A tryptophan sits at the centre of this site on methylated-DNA--[protein]-cysteine S-methyltransferase, surrounded by leucines and isoleucines, with charged side chains around the rim.

Target sequence: MPPEEEEGLLRCWIEGEEVPWEILDLSSLTEFQKEVLKSVASIPPGETLTYGQVAERIGKPKAARAVGQAVGKNPFPLIIPCHRVVGSKDLGGYSSGLDLKRRLLDIERDICPK

Starting minibinder, 84 residues: DKKNFIEKLIEEIEKYVKEEKDPEIRSIMEEILDFAKIAVRHKDSEDFPRYAERLMKIIRKLAGDDKPLRKLAELIIKLLEAAQ

In silico complex, binder last:
Amino acid sequence: MPPEEEEGLLRCWIEGEEVPWEILDLSSLTEFQKEVLKSVASIPPGETLTYGQVAERIGKPKAARAVGQAVGKNPFPLIIPCHRVVGSKDLGGYSSGLDLKRRLLDIERDICPK
Amino acid sequence: DKKNFIEKLIEEIEKYVKEEKDPEIRSIMEEILDFAKIAVRHKDSEDFPRYAERLMKIIRKLAGDDKPLRKLAELIIKLLEAAQ
């Protein structure tokens, strides 16, 4: 990977720059899964949408469960911010606990205060 | 020397990450390590102090008191400090 491209990955995560889609290997994903992840990446830092709200945004309002499955297949969980997608009752998230998602959301607010 | 120390520390971190049983947490640990490696490969960049500072701040906050992530944070901070 060229040096400028790999620095771009680093800046995306730690400074909130745009996801560099063209250099990510997404070959394991279906077109639906890519559509979901691109919608997720458009959620502003520190903000959340529910799985159902993401489904609505991509024009498939009944597909909330499939959105959740697509989010679970995310190959770059820090670059593509799946922590911004939550369940309607709780944050949802990683098997070790909901606190990790909250910490990621708090970090983003510190990096990108708006 | 310093380069050899950094390489051995990266290997230690890789072993620690592979021992994590939770695949979702392990995936996050792997991505954090990848970012630290990128930062170290660019240690001579004018931007490296900013990269290292931001990574350390993020990793400390992410780890909190969570034992698996706290140990990872300690190792990553040690790596970034060794790279200057």

All structures and binding changes described here were computed, not measured.

At the start, binder F35 on helix 2 and L55 and I58 on helix 3 lay against that tryptophan, target W13. Helix 2 ran from the target's F76–I79 loop towards its E6, while helix 3 crossed target I14 and I107. Each variant was built on the best design so far, the working design, and compared with it.

## D47K

The D47K variant's engagement with the target likely faded. Binder D47 had sat near the like-charged target E7, and lysine turned that into a salt bridge. However, it also approached target R11, and binder Y51 lost its hydrogen bond to R11 and its packing against target I14. Those costs probably outweighed the new bridge.

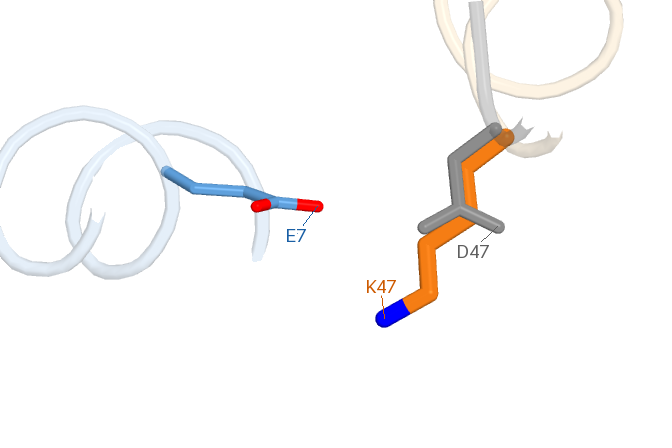
D47K beside target E7, with the old side chain gray, the new one orange and target residues blue. Here and below, any dashes link polar atoms that lie close in one sampled model; some don't hold up in repeat predictions, and the text doesn't count them.

## R54K

Judged against the working design, R54K conferred no clear change in predicted binding. Lysine still rested against target I14 and E15 but gave up arginine's hydrogen bond to the I14 backbone, which was apparently dispensable. The substitution was not kept.

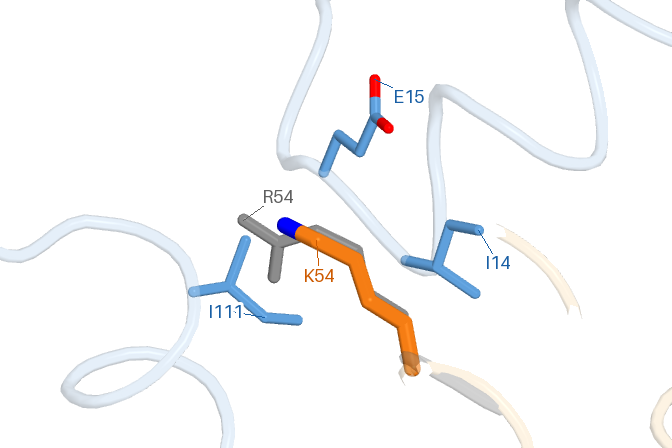
R54K with target I14, E15 and I111.

## E31N

Given E31N, predicted binding stayed about level. Glutamate had touched target F76 and L78 and hydrogen-bonded to the backbone of L78 and I79. The shorter asparagine lost those bonds and settled against target P77 and L78, seemingly an even trade. The starting design remained in place.

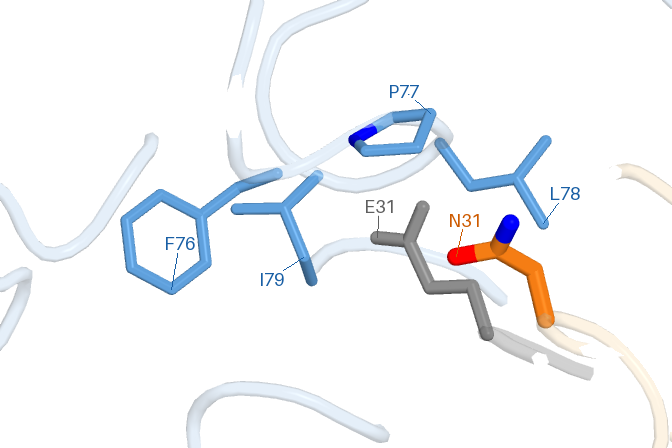
E31N against target F76, P77, L78 and I79.

## R54I/I58Y

Modeling suggested that, upon R54I/I58Y, the binder roughly retained its affinity. Binder I54 touched only target I14, while Y58 kept target W13, I107 and I111 but left I14. There seemed to be room for a ring at 58 in this pairing, but neither substitution was carried forward.

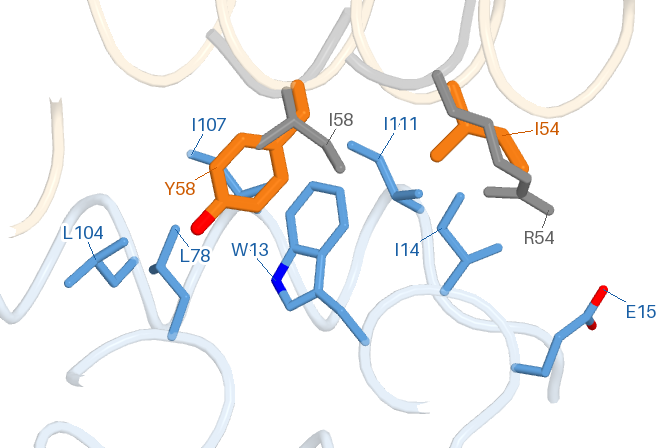
R54I/I58Y among target W13, I14, E15, I107 and I111.

## F35L/I38A

Carrying F35L/I38A, the modelled complex appeared less stable than the working design. Binder F35 had spanned target L9, L10, W13, L78 and I79, whereas leucine reached only L9 and W13. Binder A38 still touched target E6 and L10. Shrinking both side chains probably thinned the hydrophobic packing, though this variant could not apportion the loss.

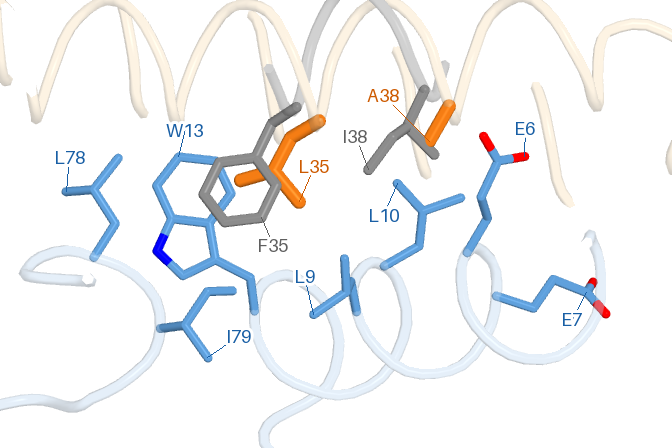
F35L/I38A with target E6, L9, L10, W13, L78 and I79.

## I32M/I58V

After I32M/I58V, the binder was predicted to hold the target far more loosely. Binder I32 had leaned on target L78, and I58 on target W13, I14, I107 and I111. The variant could not be placed reliably on the target, so there were no new contacts to explain the loss.

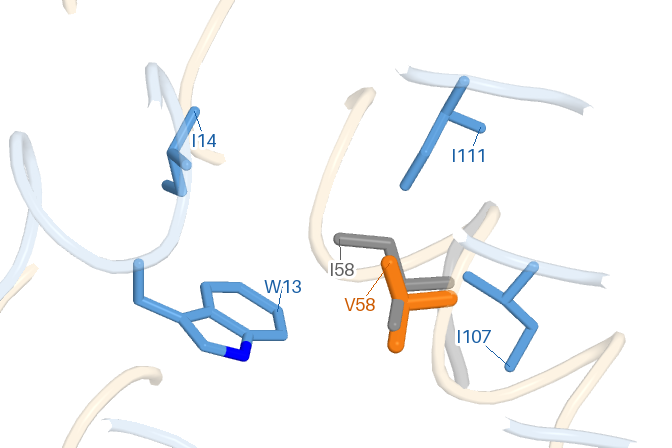
I58V with target W13, I14, I107 and I111.

## H42Y

With H42Y, engagement with the target likely weakened. Histidine had nestled against target P3, E6 and E7 and hydrogen-bonded to E6. Tyrosine bonded to the P3 backbone instead and lost E6, while binder Y51 lost its bond to target R11. The larger ring may have fitted this end of helix 2 poorly.

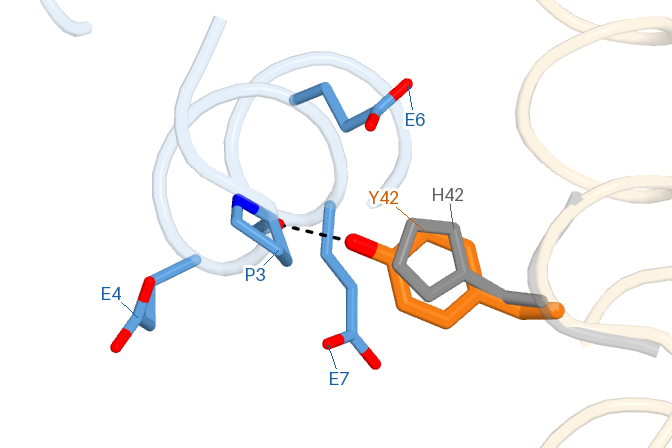
H42Y near target P3, E4, E6 and E7.

## F35W/K61A

Against the working design, F35W/K61A conferred greatly diminished predicted binding. It enlarged the ring lying between target W13, L10 and L78, and removed the lysine that paired with target D110. Crowding or the lost salt bridge could have been responsible, but no trustworthy bound arrangement emerged to distinguish them.

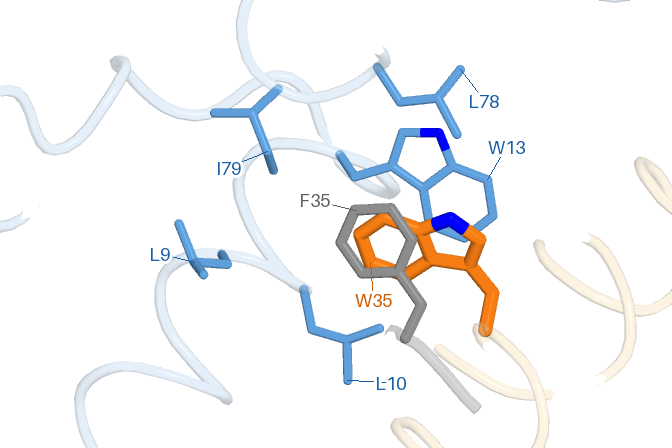
F35W among target L9, L10, W13, L78 and I79.

## H42L/R54K

Given H42L/R54K, predicted binding rose, and this became the working design. Binder L42 touched only target E7, giving up P3 and E6, while K54 traded the bond to the target I14 backbone for a salt bridge with E15. Since R54K alone had been neutral, the gain probably required the leucine, although its reduced contacts did not show why.

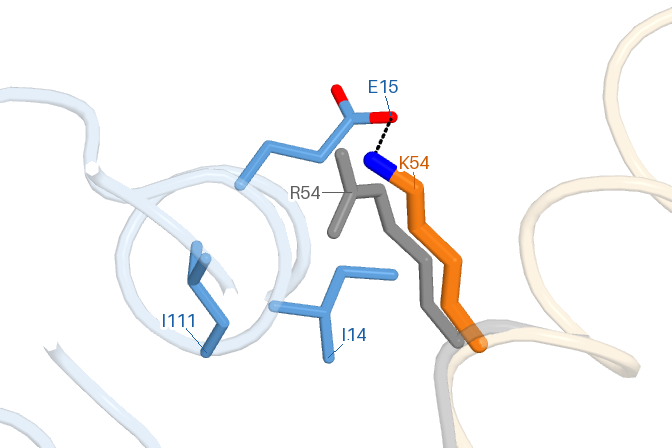
R54K beside target I14, E15 and I111.

## I58T

Modeling suggested that the binder gained affinity upon I58T, which was kept. Threonine stayed on target W13 and I107 but let go of I14 and I111, and binder I59 and L62 now reached W13. The smaller side chain may have let helix 3 settle more closely around the tryptophan.

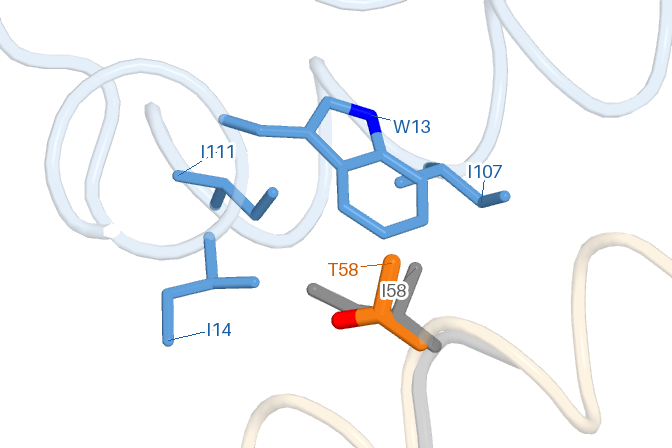
I58T with target W13, I14, I107 and I111.

## I38A

With I38A, the computed complex appeared less stable than the working design. Isoleucine had covered target E6, L9 and L10; alanine lost L9 and picked up E7. Binder Y51 also lost its hydrogen bond and packing with target E7, suggesting that bulk at 38 helped maintain the neighbouring geometry.

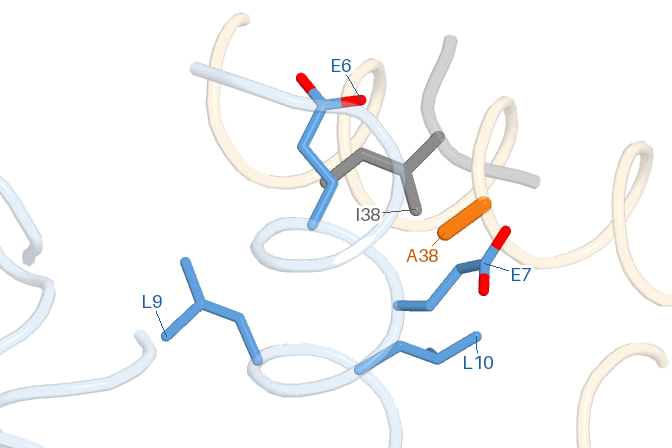
I38A against target E6, E7, L9 and L10.

## E24L

After E24L, the binder was expected to hold on about as tightly as before. In the working design, binder E24 had no consistent partner, whereas leucine reached target P77 and Y94. This peripheral packing apparently added little, and the glutamate stayed.

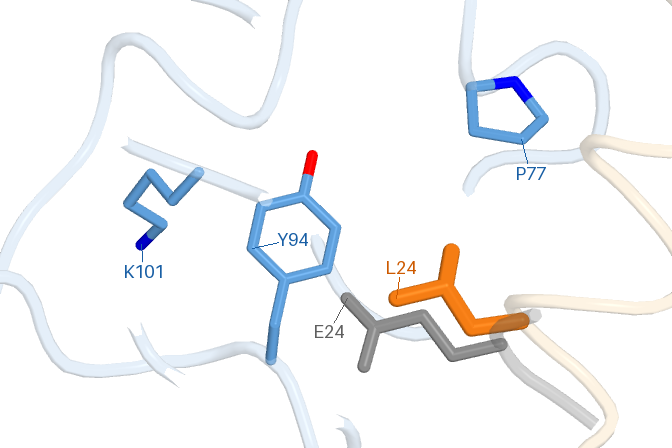
E24L near target P77, Y94 and K101.

## D66Y

The D66Y variant's engagement likely remained steady. The binder's loop aspartate had only grazed target R103, while tyrosine lay across D99, L100 and R103. Meanwhile binder T58 lost target I107, and binder L62 lost target W13 and L100. Gains at the edge may have been cancelled at the centre, and the variant was set aside.

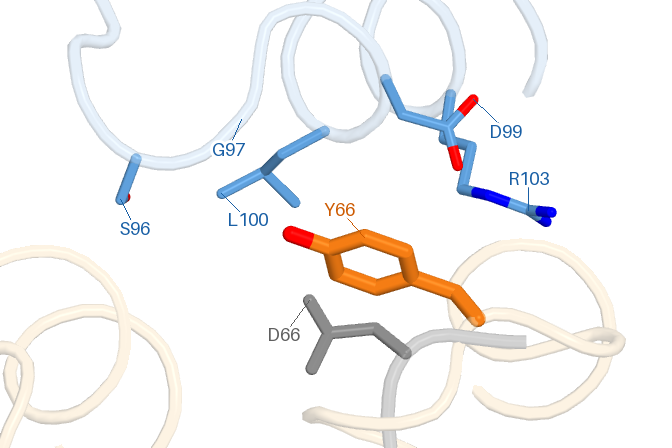
D66Y with target D99, L100 and R103.

## R50H/T58V

Compared with the working design, R50H/T58V conferred diminished predicted binding. Histidine replaced the salt bridge to target E15 with a hydrogen bond. Valine regained target I111, but binder I59 came off target W13, and binder Y51 lost its bond to target R11. Either the lost charge pairing or looser packing around the tryptophan could have mattered.

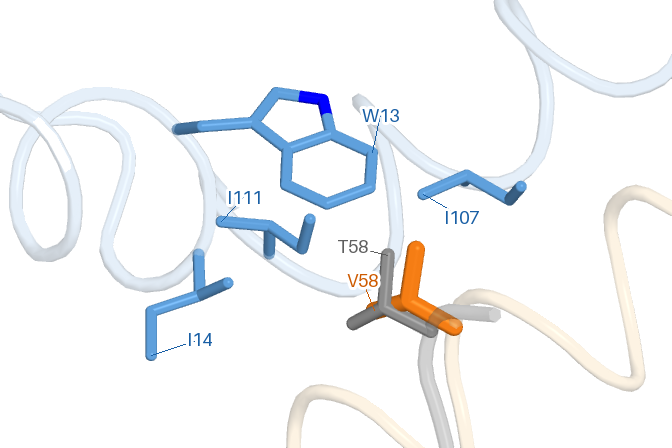
T58V among target W13, I14, I107 and I111.

## E31F

Given E31F, predicted binding dropped sharply. Phenylalanine could not make glutamate's hydrogen bonds to the target L78 and I79 backbone, and it left F76 and P77 to lie against W13 and L78. Binder I28 and F35 both lost target L78, as though the ring had pushed helix 2 out of register.

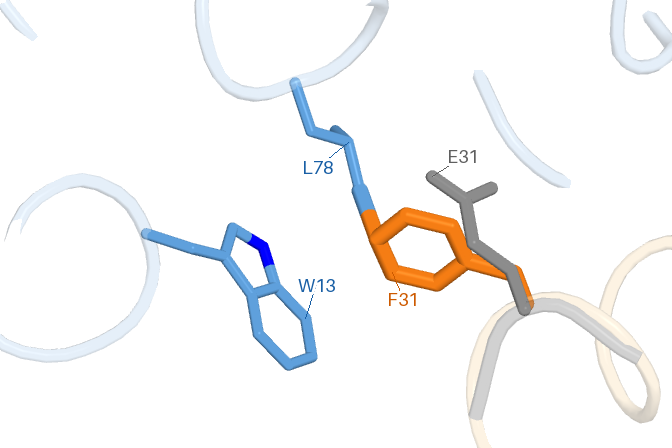
E31F with target W13 and L78, the old binder laid onto the new pose.

## E31N/F35L

Modeling suggested that, upon E31N/F35L, the binder gained affinity, and both substitutions were kept. Binder N31 rested on target P77 and L78 without the backbone bonds, while L35 kept target L9, L10 and W13 but released L78 and I79. Unlike in F35L/I38A, the leucine reached L10, perhaps helped by the intact binder I38. Neither substitution was tested alone on this background, so the credit belonged to the pair.

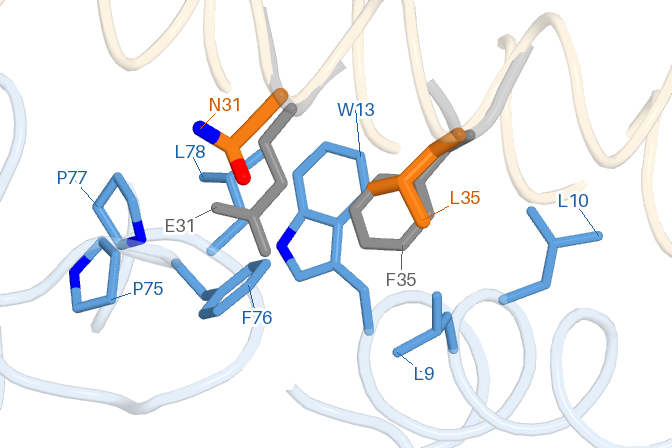
E31N/F35L with target L9, L10, W13, P77 and L78.

## I38A alongside N31 and L35

Carrying I38A, the modelled complex appeared far less stable than the working design. Alanine again lost target L9, and binder Y51 again left target E7; binder N31 also slipped off target P77. With the smaller leucine at 35, helix 2 may have depended more heavily on I38.

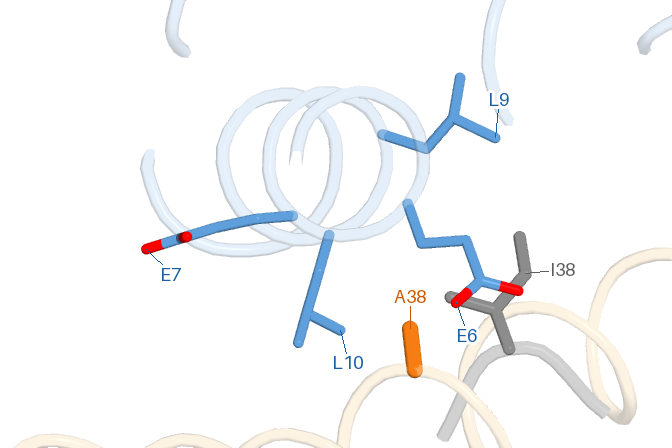
I38A beside target E6, E7, L9 and L10.

## What this target wants from a binder

The best design carried E31N/F35L/H42L/R54K/I58T. It was predicted to bind far better than the start, and its interface was modelled with confidence.

Final sequence: DKKNFIEKLIEEIEKYVKEEKDPEIRSIMENILDLAKIAVRLKDSEDFPRYAEKLMKTIRKLAGDDKPLRKLAELIIKLLEAAQ

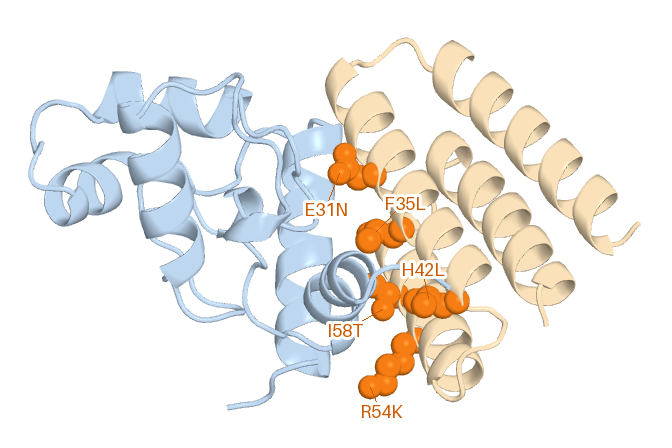
The final complex, with the target pale blue, the binder pale orange and side chains that differ from the start as orange spheres.

The predictions favored moderately sized, mostly aliphatic side chains around target W13, supplied by binder L35, L55, I59 and L62, with a small threonine at 58. On helix 2 they favored isoleucine at 38 against target L9 and L10, I28 and N31 along the target's P77–L78 stretch, and leucine at 42. The gain from N31 came together with L35, and that from L42 together with K54.

At the rim, the favored design kept binder Y51 hydrogen-bonded to target E7 and R11. Salt bridges joined binder R41 to target E6, binder R50 and K54 to target E15, and binder K61 to target D110.

The predictions disfavored alanine at 38, phenylalanine at 31, tyrosine at 42 and lysine at 47, as well as the pairs I32M/I58V, F35W/K61A and R50H/T58V. Extra peripheral packing from 24 or 66 brought no predicted benefit, so the fit at the centre appeared to matter more than a wider footprint.